The surface this nanobody covers on its target, a glutaredoxin, is built mostly from loops, with parts of strands and helices alongside. It mixes aromatic and aliphatic side chains with charged groups and exposed backbone.

The target sequence: MKVEIYGIPENVHKCYGCIEAQKLLKEKGIEYVFYPVLKEAKNDLGFEYDRPRIQELAKRARQRSLAFQYPRIFVDEKLIGGYLQLKQLIGD

The starting binder: QVQLQESGGGLVQPGGSLRLSCAASGTFSDIQAQGWYRQAPGKERELVASIFGYTNTKYAESVEGRFTISRDNVKNTLYLQMNSLKPEDTAMYYCRDYLYDSWGQGTQVTVSS

Predicted structure:
């Protein structure tokens, strides 16, 4: 199975679902790729948006807006949702 | 694109209070960041306050302790509570959405006797 996570990196902001999804995948020995949608920056916010990546996510999710809850998780190229959907799929 | 509409500006005496609102179209995102900027005549637009996500706020030194930024994520509405207003707070106040890189049209705040 191929797992991809669009999420918030911990060095920018703590995202519970992002952390727990990665933890679950590691516990199950499942490889995954993490795509951060933000990166740390020296500006008023302290970060900047990776807008090309967010736009890619919107295209893959067939969503016109850029408004997402995170993480967004793909399994074998199919969007399954967030942490709860991953847990339902592979958790006990 | 998100549409942003400010309201709540007006004329107020020094020491008074105003509450600004910024109604945003669309749905709240976990990574949404918004802010209030102001521009007085002949000056550059400056950041007043910003909020990221649910509770991560920042303030310009000149307004800290007097202004409070907040957000109603259900209504997708940004607020700026402005207390202890001073003549130097007189400016056009703009709402900004950083995720969509969008600005409102502004609402005027005038602090004068």

We number both chains sequentially, without an antibody numbering scheme. All structures here are computed, and every effect on binding is an estimate that no experiment has tested.

At the outset, the binder's CDR1 lies along target residues A67 to Y70 and reaches Y49. CDR2 meets target H13 and F47, while CDR3 lies against target L45, Y49, R51 and L66. We compare each design with the parent sequence, the best one so far.

## Design 1: positions 31 and 99

Given I31L and L99N, predicted binding drops sharply. In the parent sequence, I31 of CDR1 nestles among target I8, V37, L38, Y49, I54 and Y70, and L99 of CDR3 rests on target Y49. The new design has no reliable modeled pose, so we cannot trace the loss to particular contacts. We keep neither substitution.

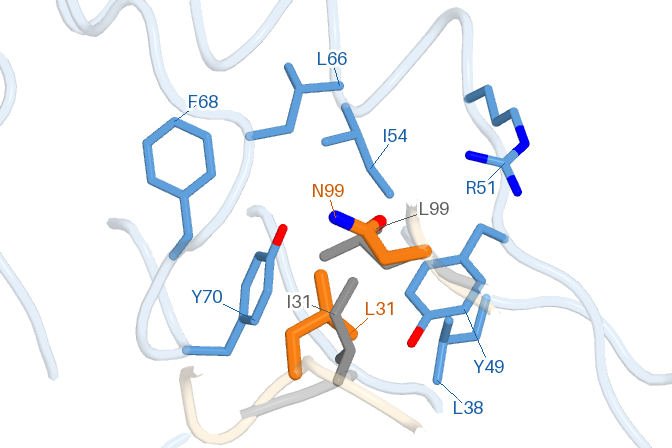
I31L and L99N near target L38, Y49 and Y70, with old side chains gray, new ones orange and target residues blue. Here and below, any dashes link polar atoms that lie close in one sampled model; the discussion ignores those that don't recur across predictions.

## Design 2: positions 28 and 98

Computationally, the binder carrying F28Y and Y98F binds comparably to the parent sequence. Position 28 only grazes target A67 with either ring. In CDR3, F98 loses contact with target Y49 but keeps L45 and the backbone hydrogen bond to R51, so the tyrosine hydroxyl seems dispensable. The parent sequence stays.

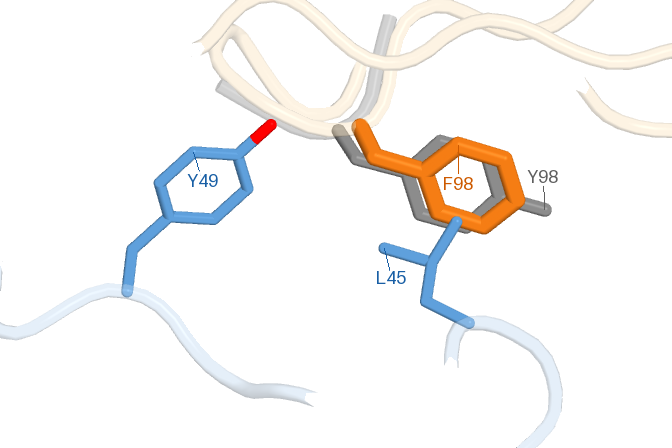
Y98F beside target L45 and Y49.

## Design 3: positions 28 and 32

For F28M and Q32K, the model expects binding to fall steeply. Both CDR1 positions remain marginal, skimming target A67 and Y49 respectively, so their own contacts explain little. Nearby, binder I31 loses its packing against target L38 and Y49, which may mean the loop is disturbed. We discard both.

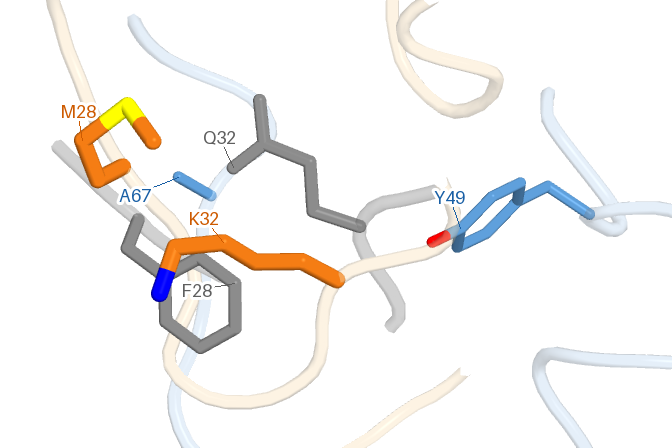
F28M and Q32K with target Y49 and A67.

## Design 4: positions 33 and 98

With A33V and Y98D, predicted binding drops a long way. In CDR1, valine adds target F47 to alanine's contact with L45. Aspartate at 98 gives up target L45 and brings a charge to a greasy patch, a plausible cost. Framework Y37 also loses its hydrogen bond to target D44. The pair is dropped.

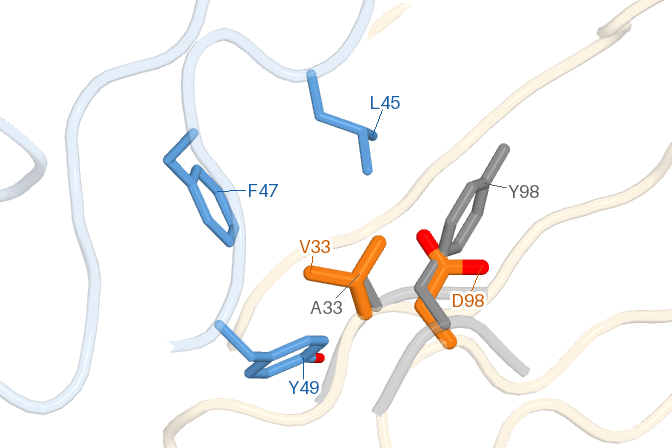
A33V and Y98D among target L45, F47 and Y49.

## Design 5: positions 31 and 56

In the calculation, the binder carrying I31F and N56R compares favorably with the parent sequence. F31 keeps target I8, Y70 and the backbone bond to Y49, trading its other packing for C15 and Q69. In CDR2, N56 has no stable partner, whereas arginine reaches the backbone of target V12 and lies against F47. Either gain might offset binder D30 losing its hold on target F68 to Y70. Both substitutions enter the parent sequence.

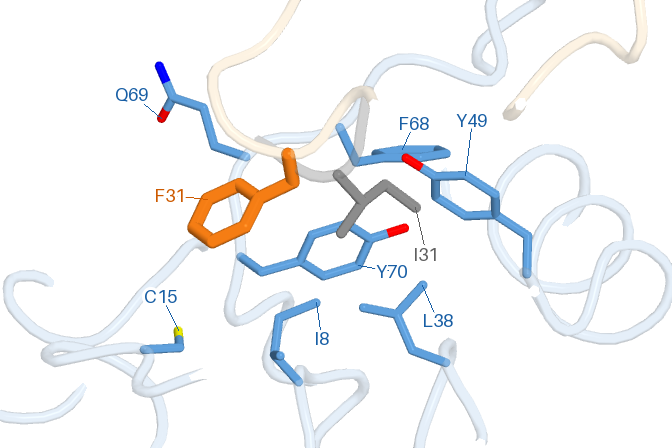
I31F surrounded by target I8, C15, Q69 and Y70.

## Design 6: positions 56 and 99

For R56Y and L99E, the model expects a large fall in binding. Y56 touches target H13 but abandons arginine's contacts with V12 and F47. E99 retains leucine's neighbors, target Y49 and L66, yet a carboxylate probably pays to shed water there. Neither is kept.

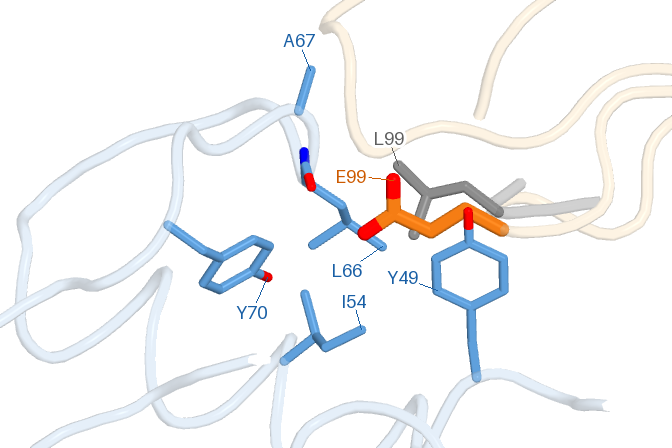
L99E next to target Y49 and L66.

## Design 7: positions 52 and 101

Given F52Y and D101Y, computed binding drops markedly. In CDR2, Y52 keeps target H13 and F47 and adds a hydrogen bond to H13. In CDR3, Y101 leans on target R51, which aspartate only brushes. But binder Y98 loses its backbone bond to R51, and F31 and R56 lose packing, so the additions may displace better contacts. We set both aside.

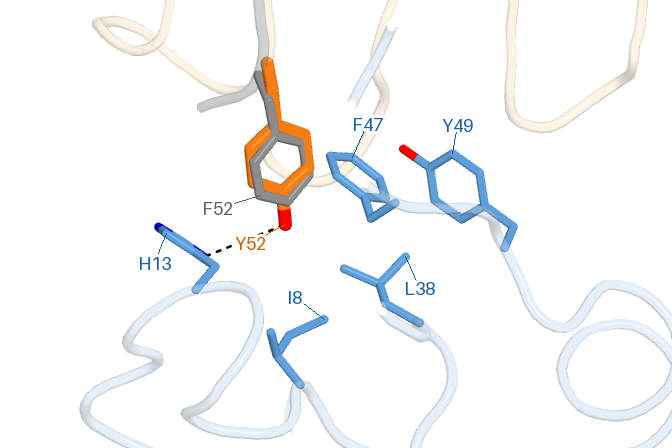
F52Y alongside target H13 and F47.

## Design 8: positions 98 and 99

Computationally, the binder carrying Y98M and L99W binds far less favorably than the parent sequence. M98 loses target Y49, while the bulky W99 adds packing with target R51 and I54. Meanwhile CDR1 loses packing against target A67, C15 and Q69, perhaps because tryptophan shifts the fit. The parent sequence stands.

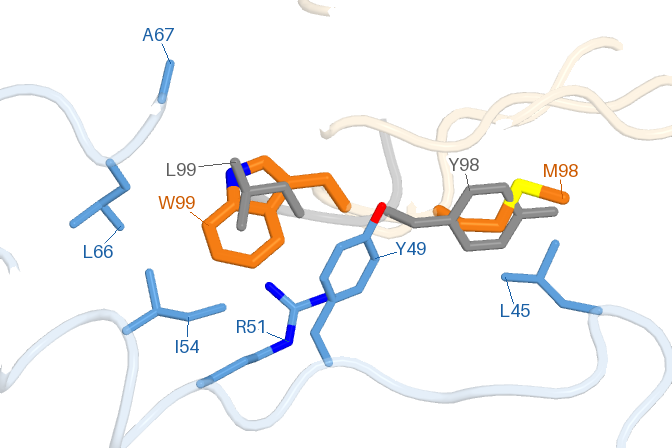
L99W and Y98M near target L45, Y49, R51 and I54.

## Design 9: positions 29 and 52

For S29A and F52L, the model expects binding to fall substantially. Without serine's hydroxyl, CDR1 position 29 still touches target A67 but no longer bonds to the F68 backbone. L52 still meets target H13 and F47, though it may fit these rings less well than phenylalanine. Neither goes forward.

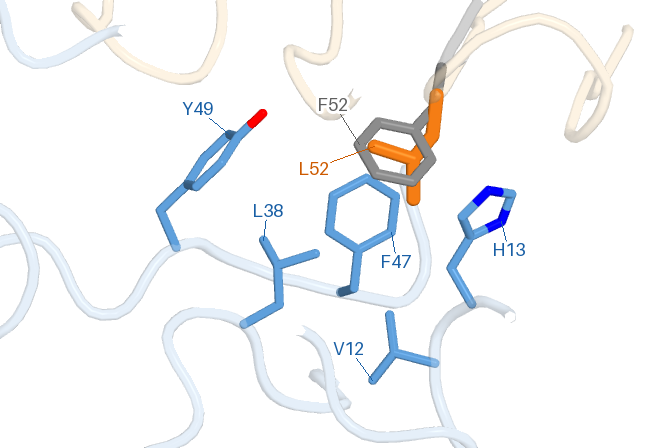
F52L with target H13, L38 and F47.

## Design 10: positions 52 and 101

With F52T and D101F, predicted binding drops steeply. The short threonine keeps target F47 but loses H13. F101 settles against target R51, and, as with tyrosine at 101, binder Y98 loses its backbone bond to that residue. A ring here may interfere with that bond. We discard both.

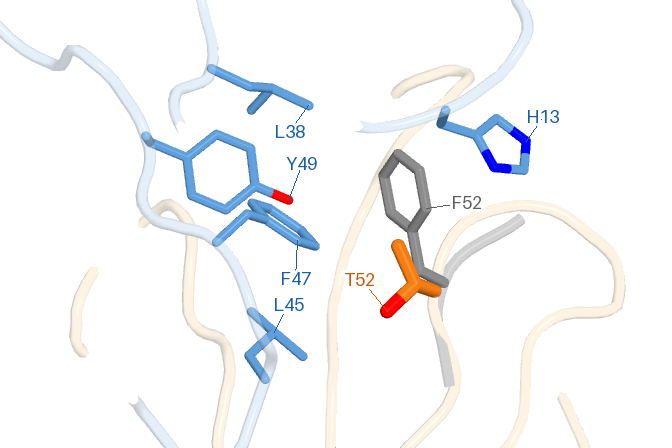
F52T near target H13 and F47.

## Design 11: positions 29 and 32

By computation, the binder carrying S29T and Q32N binds better than the parent sequence. Threonine preserves the hydrogen bond to the target F68 backbone and extends packing from A67 to F68 and Q69, plausibly through its extra methyl. N32, like glutamine, only skims target Y49 and A67. Elsewhere, binder R56 gains a bond to the target L45 backbone, while Y100 lets go of target L66. Both substitutions are carried forward.

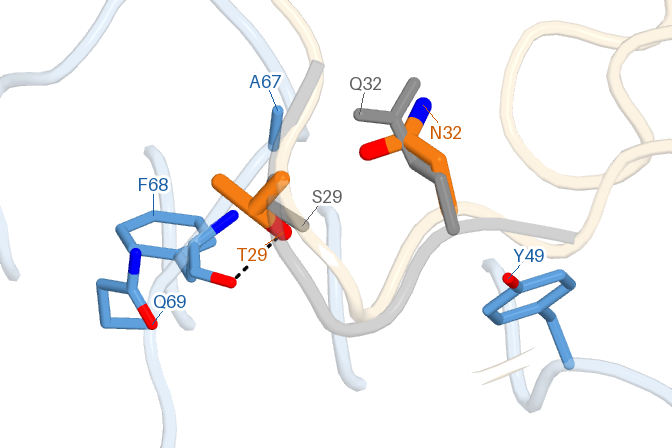
S29T and Q32N beside target Y49, A67, F68 and Q69.

## Design 12: positions 33 and 56

For A33W and R56W, the model expects binding to fall sharply. W33 adds target E48 to alanine's neighbors, L45, F47 and Y49, but may crowd a spot where the backbones hydrogen-bond. W56 exchanges arginine's hold on target L45 and F47 for contact with H13. We retain neither.

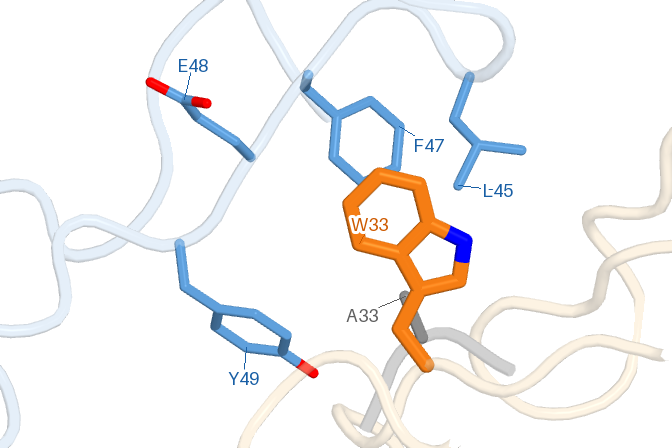
A33W against target L45, F47, E48 and Y49.

## Design 13: positions 31 and 98

Given F31W and Y98I, predicted binding rises. The larger ring of W31 keeps phenylalanine's contacts and adds target H13, and binder Y54 in CDR2 now packs against and backbone-bonds to that histidine. I98 preserves tyrosine's contacts with target L45, Y49 and R51, suggesting no ring is needed there. The gain comes despite binder R96 approaching the likewise positive target R51. Both substitutions join the parent sequence.

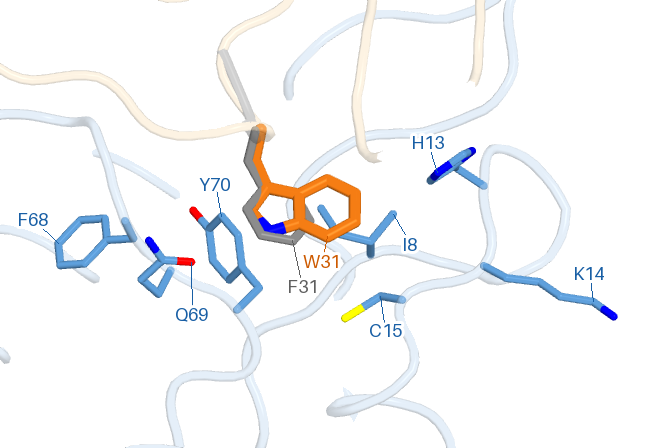
F31W amid target I8, H13, C15, Q69 and Y70.

## Design 14: positions 52 and 58

Computationally, the binder carrying F52R and K58A binds much less favorably than the parent sequence. R52 keeps target H13 and F47 but loses L38, and its charge likely suits this nonpolar spot poorly. A58 gives up lysine's faint contact with the target loop from N43 to G46. Binder Y54 and R56 also lose their hydrogen bonds to the target. Both are dropped.

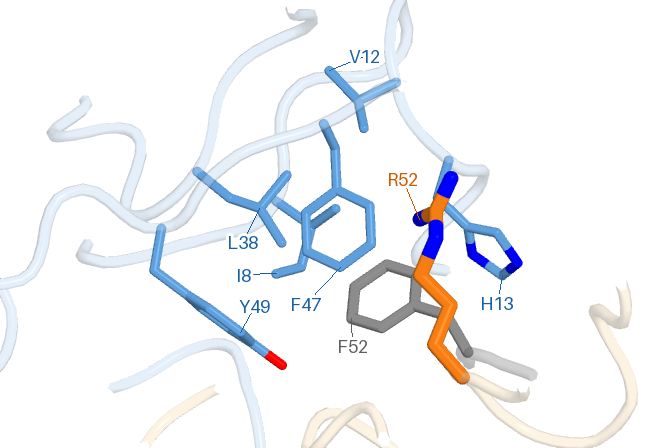
F52R near target H13, L38 and F47.

## Design 15: positions 29 and 99

For T29L and L99R, the model expects a large fall in binding. Leucine at 29 loses target Q69 and, lacking a hydroxyl, the bond to the F68 backbone. R99 gains a bond to the target L66 backbone but loses A67, and places a positive charge near target R51. The parent sequence is unchanged.

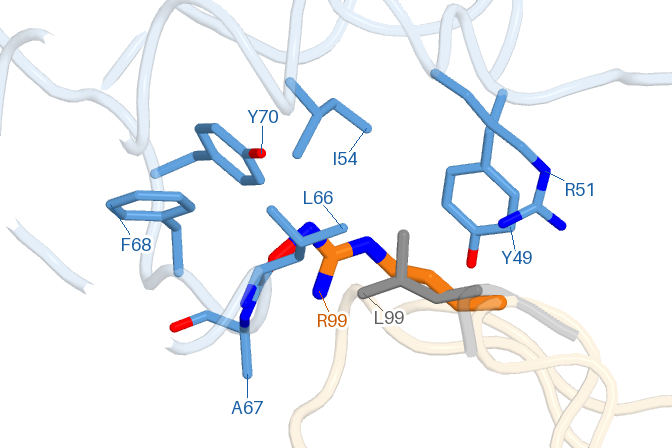
L99R with target Y49, R51, L66 and A67.

## Design 16: positions 54 and 56

With Y54F and R56G, predicted binding drops. Y54 backbone-bonds to target H13 and packs against H13 and Y16, whereas F54 merely grazes H13. Glycine at 56 removes the side chain that holds target L45 and F47. Either loss could be responsible, and we keep neither substitution.

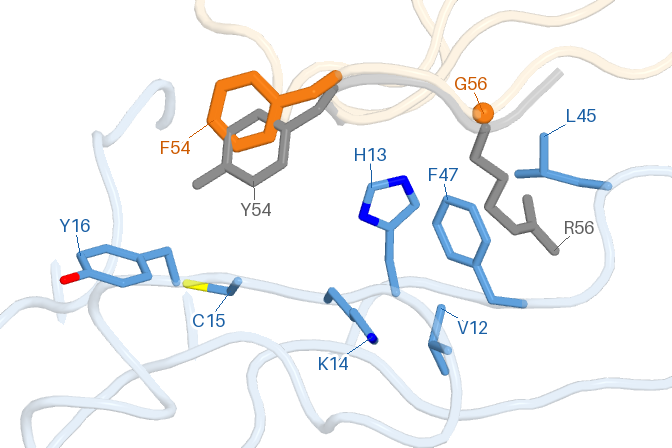
R56G and Y54F near target H13, Y16, L45 and F47.

## Design 17: positions 53 and 55

In the calculation, the binder carrying G53T and T55R compares unfavorably with the parent sequence. In CDR2, T53 turns glycine's glancing contact with target H13 into packing and a hydrogen bond, while R55 loses threonine's faint touch there. Binder Y54 lets go of H13, so one interaction may simply displace another. Neither is retained.

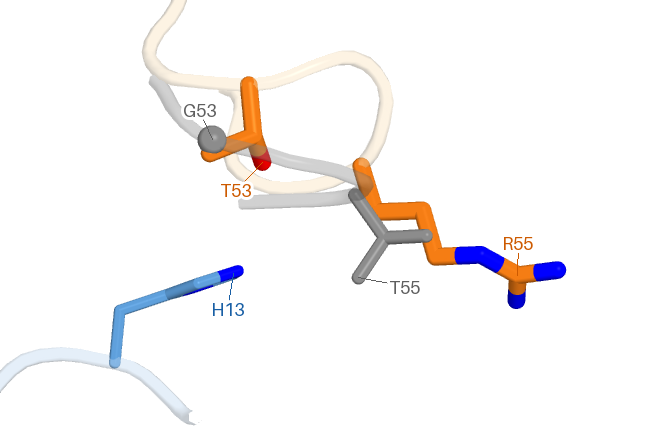
G53T and T55R beside target H13.

## What this target wants

The best overall is design 13, carrying S29T, I31W, Q32N, N56R and Y98I. It is predicted to bind far better than the starting binder, with a confidently modeled interface.

Its sequence: QVQLQESGGGLVQPGGSLRLSCAASGTFTDWNAQGWYRQAPGKERELVASIFGYTRTKYAESVEGRFTISRDNVKNTLYLQMNSLKPEDTAMYYCRDILYDSWGQGTQVTVSS

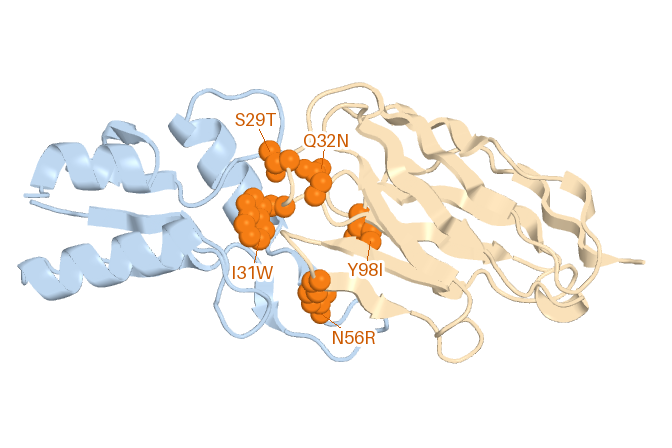
The final complex, with the target pale blue, the binder pale orange and side chains that differ from the start as orange spheres.

Because substitutions come in pairs, each individual preference is an inference. In CDR1, the predictions favor a large aromatic at 31, against target I8, H13, C15, Q69 and Y70. They favor a small hydroxyl-bearing residue at 29 for the target F68 backbone, and alanine at 33, where the main chain bonds to target Y49.

In CDR2, they favor phenylalanine at 52 among target H13, L38 and F47, tyrosine at 54 against H13 and Y16, and arginine at 56 to reach target backbone across F47. In CDR3, they favor a hydrophobic residue such as isoleucine at 98 and leucine at 99, both resting on target Y49 and backbone-bonded to R51.

The predictions argue against charges at 52, 98 or 99, extra bulk at 33 or 99, and rings at 56 or 101. Above all, they disfavor buying a new contact at the expense of these existing ones.